An arginine stands out from a strand of this protein-tyrosine-phosphatase, offering a positive charge to any binder that settles over it. Around it, the site takes in neighbouring strand residues, a stretch of helix and loop, and the target's N-terminus.

The target sequence is: MTYEPPFLGPLDFAPTLKVGSSSVLMTHIPGRNHIDQKGQLWRRNIDVDLTSFSEWGAVAVVCLVEQKELSAMGVPNYFEHLENSGFMLFHFPIKDMSAPAASFFSAWNSSSEKLISLISQDSKIVVHCAAGLGRTGMFCASLLKRQGHTAEDAIRKVRAVRPGAIETLAQENFVLNSSLC

The starting design, a 65-residue minibinder, is: MTKREKDFKEKLEVATKLWAKVVKVSLKQYKKDPKKFLSSPKGQILIAAIIEIAEEIVQIIEDFQ

Co-folded model of the target and the binder:
Amino acid sequence: MTYEPPFLGPLDFAPTLKVGSSSVLMTHIPGRNHIDQKGQLWRRNIDVDLTSFSEWGAVAVVCLVEQKELSAMGVPNYFEHLENSGFMLFHFPIKDMSAPAASFFSAWNSSSEKLISLISQDSKIVVHCAAGLGRTGMFCASLLKRQGHTAEDAIRKVRAVRPGAIETLAQENFVLNSSLC
Amino acid sequence: MTKREKDFKEKLEVATKLWAKVVKVSLKQYKKDPKKFLSSPKGQILIAAIIEIAEEIVQIIEDFQ
């Protein structure tokens, strides 16, 4: 018996989302190694996944999970692995199934200028939460809005690239009604 | 603690915790309806995972020694 991708096999780097001049991959957490909320068994290796990001040419990784989630997803030493990987790491934590709150905006206000600079370049950037759908889709749609897209167009583009992106009404309402500065 | 020891402890902890959770989920489903569990694709995936993760745990231990 074998597991279906993406639970074990090679990462899929297509399609990507064009954000400004950058190419953004929306994906699950690297090294995901647990049983998810749908009962699917994930058995990934974080070093293998990070090597795949490097081989694709990523210069940055955006992590949207809260630190307290990492052990339950099977990657308790996520930040140590990222520190040793050579990527620029942007940690903008968002509570699962939720819109951004104070901890997100604190991190965004502190670090976003460097990410915005990368978006204006021919850069490859990985954005992930746990599944790469809800929080990841919301964040990427908000980046598209910042680039001049309407909220509706941003949602449509993100969902075309990543089916099922933007999972909750709260997340969709954030994209419709709020902005990243 | 050395990097080799830290790597071993991380791999063992992650594999052991996953194994225990898969066993717990599998036993719950098996006890509810054994025939359905054993014949279902989901049940067969879980049984294979129990064996494969156990093999991984043994390999982690042997590699450290």

The binder meets the target with helices 1 and 3, the latter facing that arginine, Arg43. Every structure and outcome here is computed, and none has been measured.

## Round 1: K6Y

K6Y leaves the design about as likely to bind, by the model. On binder helix 1, Lys6 forms a salt bridge with target Glu80, whereas tyrosine finds no lasting partner. The charge pair therefore seems to contribute little. The working design keeps its lysine.

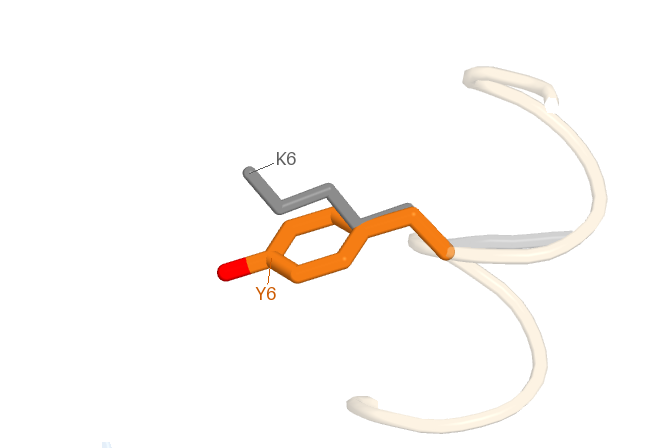
K6Y, with the old binder overlaid on the new pose, the old side chain gray and the new one orange; target residues, blue in close-ups, are too distant to appear here. Only one of the repeated predictions is pictured each time, with dashes for its possible hydrogen bonds; the text counts only contacts that most of the models share.

## Round 2: V25S

With V25S, the model finds binding less likely. Val25, farther along helix 1, only grazes target Ile35, yet the serine variant cannot be placed reliably. A small polar group may be a poor neighbour for that hydrophobic side chain. Valine stays.

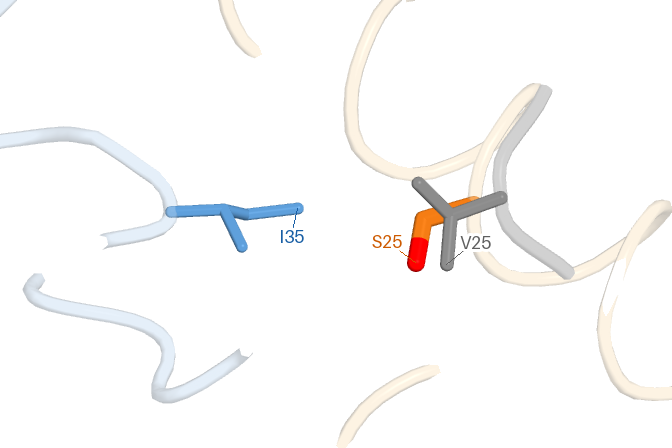
V25S beside target Ile35.

## Round 3: I53Y

I53Y lowers the modelled chance of binding and is set aside. Ile53 on binder helix 3 rests against target Arg43, and with tyrosine there the binder's placement becomes uncertain. The ring may need more room than this spot offers.

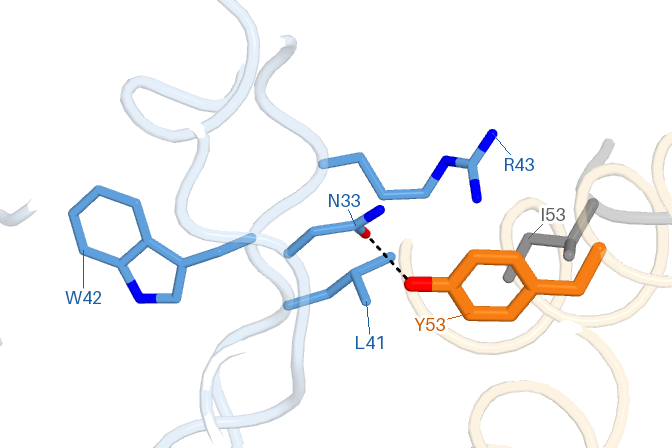
I53Y with target Asn33, Leu41, Trp42 and Arg43.

## Round 4: K21Q

K21Q makes the design more likely to bind, by the model. Lys21 on helix 1 simply leans on target Ile35. Glutamine touches both His34 and Ile35 and forms a hydrogen bond to the Ile35 backbone, which suggests that a neutral amide suits this strand better than a charged amine.

Elsewhere, binder Lys17 gains a hydrogen bond to target Ser71, Val25 settles against Ile35 and Glu52 reaches Met1, while Val14 leaves Gly74. Gln21 joins the working design.

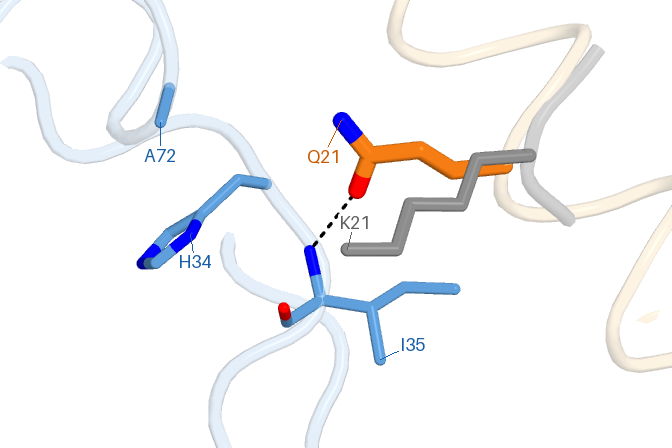
K21Q among target His34, Ile35 and Ala72.

## Round 5: I45Q

The model rates binding more likely with I45Q, and the change is carried forward. Ile45 on helix 3 lies against target Tyr3, while glutamine lies against Met1. Binder Lys42 also picks up a hydrogen bond to the backbone of target Gly39. The benefit could come from that bond, or from having a polar side chain beside the probably exposed N-terminus.

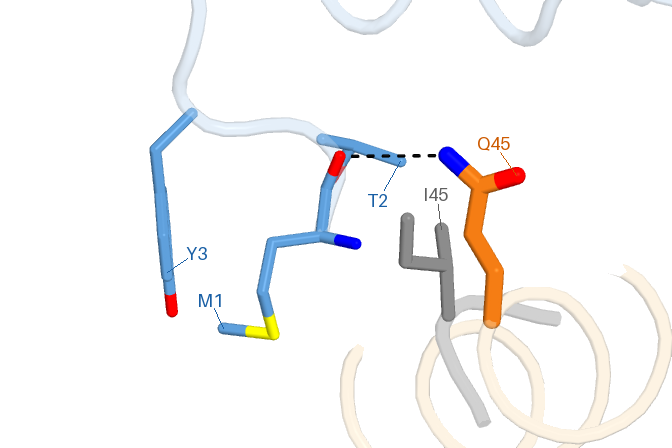
I45Q next to target Met1, Thr2 and Tyr3.

## Round 6: Q21Y

After Q21Y, the design is far less likely to bind, by the model. Binder Gln21 touches target Ile35 and hydrogen-bonds to its backbone, but tyrosine yields no dependable complex. Its hydroxyl sits at the end of a rigid ring and probably cannot stand in for the amide. Glutamine remains.

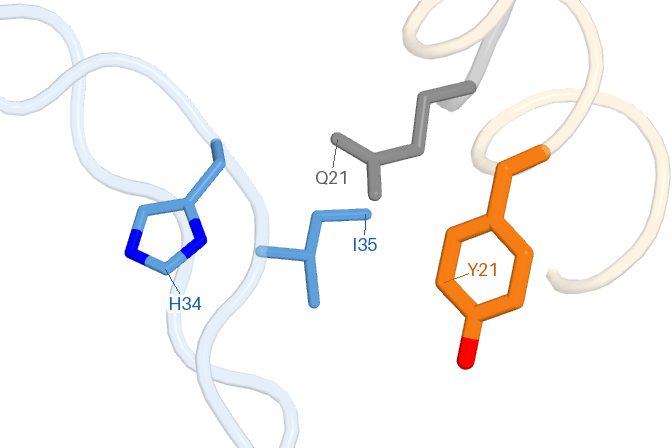
Q21Y near target His34 and Ile35.

## Round 7: V14F

V14F reduces the predicted likelihood of binding. Val14 on helix 1 sits against target Pro76. Phenylalanine meets Gly74 instead, and the binder shifts. Its Val22 now reaches target Leu41, but its Glu10 loses hold of Asn77 and His81, hydrogen bonds included. The larger side chain seems to push the helix out of position, so the working design keeps valine.

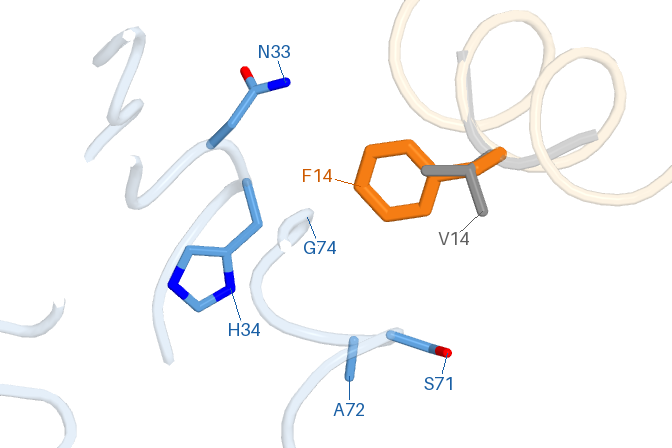
V14F, with the old binder overlaid on the new pose, among target Asn33, His34, Ser71, Ala72 and Gly74.

## Round 8: E52Y

E52Y is less likely to bind than the working design, by the model, and is dropped. On helix 3, it trades the salt bridge between Glu52 and target Arg43 for contact with target Tyr3.

Binder Val14 gains contact with Asn33 and Gly74, and Ala48 with Tyr3. However, the hydrogen bonds from binder Glu10 to Asn77 and Lys42 to Gly39 disappear, and Gln45 leaves Met1. The added packing apparently does not repay the lost polar interactions.

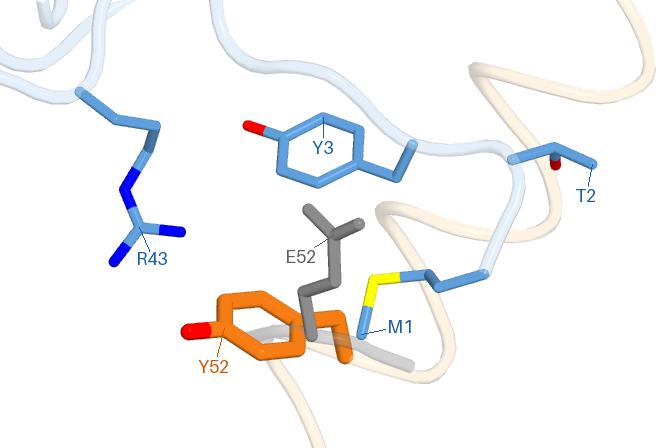
E52Y with target Met1, Thr2, Tyr3 and Arg43.

## Round 9: Q21W

Binding becomes much less likely in the model with Q21W. Where binder Gln21 bonds to the backbone of target Ile35, tryptophan leaves the binder without a trustworthy position. Taken with the tyrosine result, this suggests that bulky rings fit poorly here. Gln21 is retained.

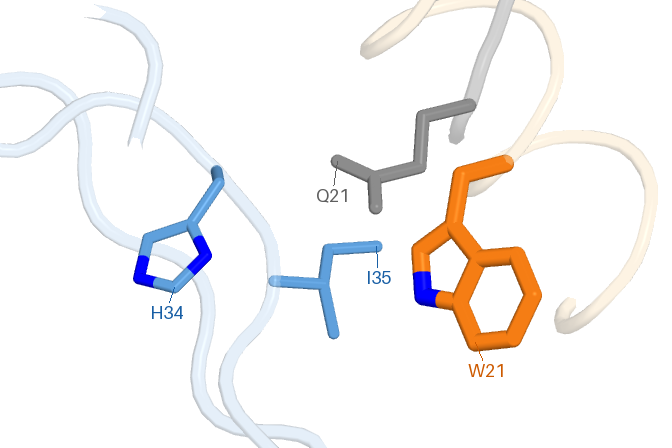
Q21W beside target His34 and Ile35.

## Round 10: L18Y

L18Y sharply cuts the modelled chance of binding and is not kept. Leu18, midway along helix 1, nestles among target Asn33, His34 and Leu41. The tyrosine variant has no clear docking arrangement, perhaps because a long, flat ring overfills the space that leucine occupies.

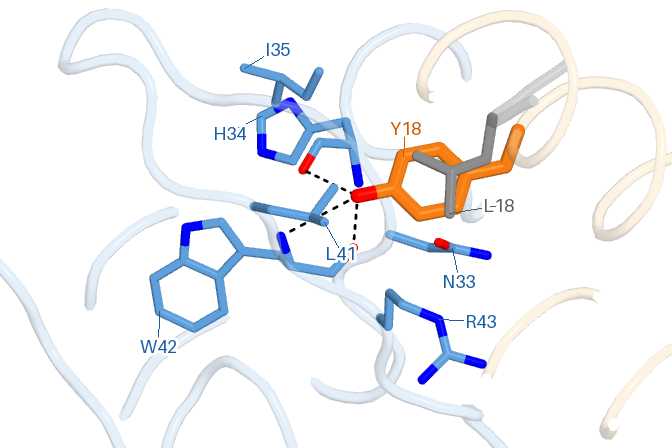
L18Y among target Asn33, His34, Ile35, Leu41, Trp42 and Arg43.

## Round 11: L18N

By the model, L18N makes the design far less likely to bind. Leucine's fit against target Asn33, His34 and Leu41 gives way to an unresolved complex. Asparagine is slightly smaller than leucine, so bulk cannot explain both results at this position. It appears to need hydrophobic character as well as a matching shape, and Leu18 stays.

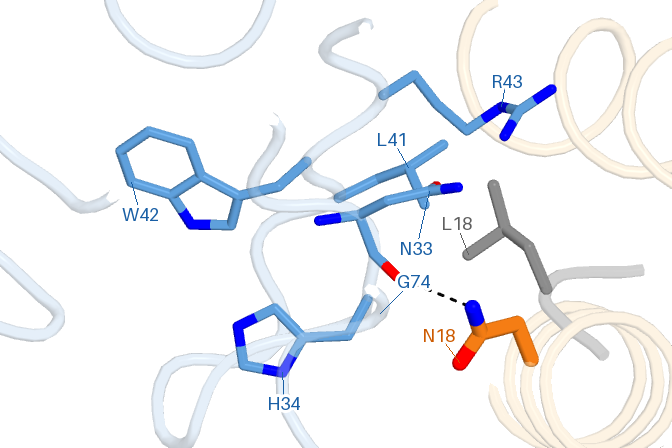
L18N with target Asn33, His34, Leu41, Trp42, Arg43 and Gly74.

## Round 12: I53W

With I53W, the predicted likelihood of binding falls steeply. Binder Ile53 now only brushes target Arg43, and the tryptophan variant cannot be positioned with certainty, so the contacts explain little. Crowding is a plausible cause, since the smaller tyrosine was also unfavorable. Isoleucine remains.

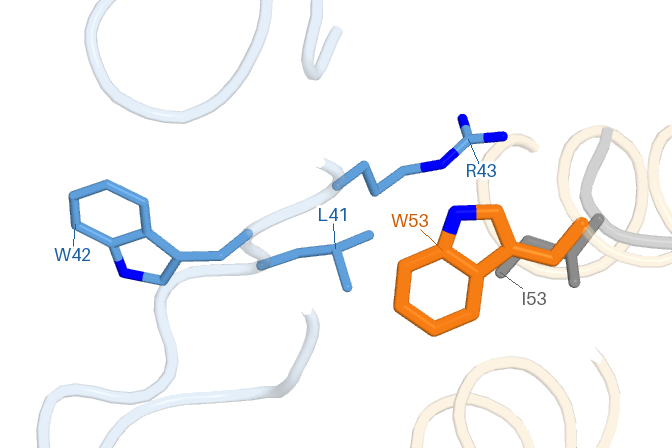
I53W, with the variant overlaid on the earlier design's pose, near target Leu41, Trp42 and Arg43.

## Round 13: V25Y

V25Y makes the design far more likely to bind, by the model. Binder Val25 reaches only target Ile35, while tyrosine keeps that contact and extends to Lys38 and Gly39. Binder Gln21 also adds a hydrogen bond to the backbone of target Ala72, Lys42 closes against Gly39, and Val14 touches Gly74.

Serine, valine and tyrosine thus rank in order of size, suggesting that there is open target surface here for a larger side chain to cover. Tyr25 enters the working design.

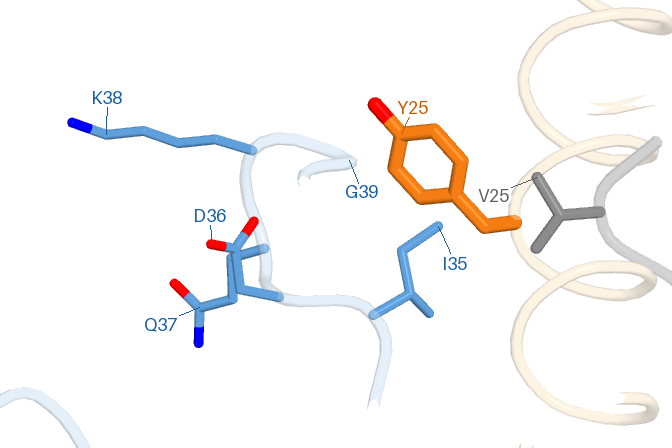
V25Y alongside target Ile35, Asp36, Gln37, Lys38 and Gly39.

## Round 14: E10L

The modelled chance of binding is essentially unchanged by E10L. Glu10 on helix 1 lies against target Asn77 and hydrogen-bonds to it and to His81. Leucine preserves only the packing against Asn77. Meanwhile, binder Ala49 meets target Met1, and Glu13 parts from Pro76. Nonpolar contact may make up for the missing bonds, but the working design keeps glutamate.

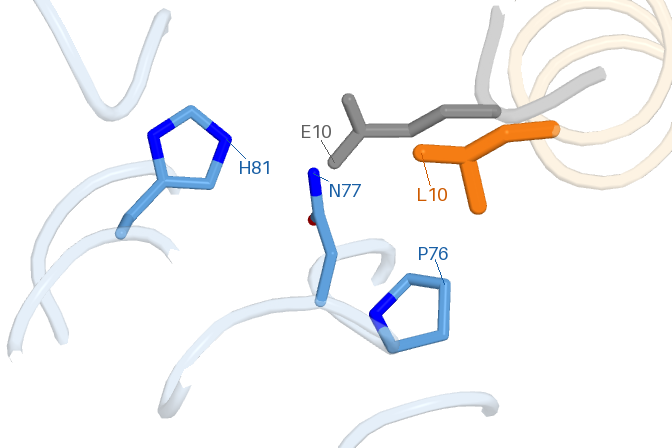
E10L near target Pro76, Asn77 and His81.

## Round 15: E10S

E10S leaves the design less likely to bind, by the model, and is not adopted. Serine still hydrogen-bonds to target Asn77, but loses glutamate's packing there and its bond to His81. Binder Glu52 also slips off target Met1. Since leucine is tolerated, having enough side chain to lie against Asn77 may matter more than bonding to it.

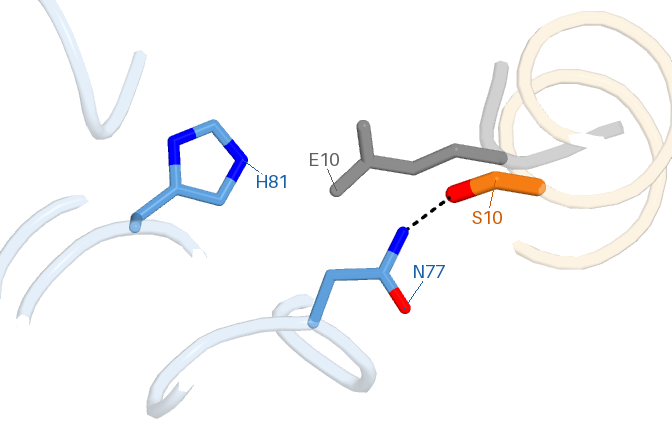
E10S beside target Asn77 and His81.

## What this target wants

The best design overall carries K21Q+V25Y+I45Q and is far more likely to bind than the start, by the model.

Its sequence is: MTKREKDFKEKLEVATKLWAQVVKYSLKQYKKDPKKFLSSPKGQQLIAAIIEIAEEIVQIIEDFQ

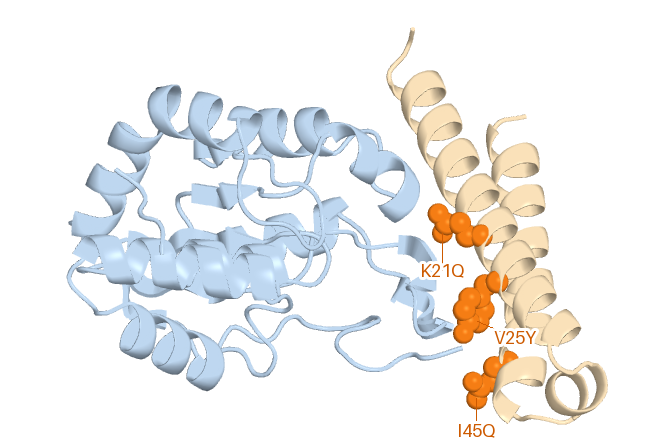
The whole final complex, with the target pale blue, the binder pale orange and the side chains that differ from the start as orange spheres.

The predictions favor an interface centred on binder helix 1 where it crosses the target's strands. That means leucine at 18 against Asn33, His34, Leu41 and Arg43, glutamine at 21 bonding to the backbones of Ile35 and Ala72, and tyrosine at 25 covering Ile35, Lys38 and Gly39. Toward the target's Gly74 to Asn77 loop, they prefer compact valine at binder position 14 and a side chain at 10 with the reach of glutamate or leucine. The salt bridge from binder Lys6 appears optional.

On helix 3, glutamine is favored over isoleucine at 45, although it has no steady contact in the final complex. Glutamate is preferred to tyrosine at 52, where it ends up against target Met1 and Tyr3, while binder Glu56 pairs with Arg43.

The predictions argue against the aromatic rings tried at binder positions 14, 18, 21, 52 and 53, and against small polar residues at 10, 18 and 25. Added bulk seems to pay where open surface lies within reach, and to cost where the fit is already close.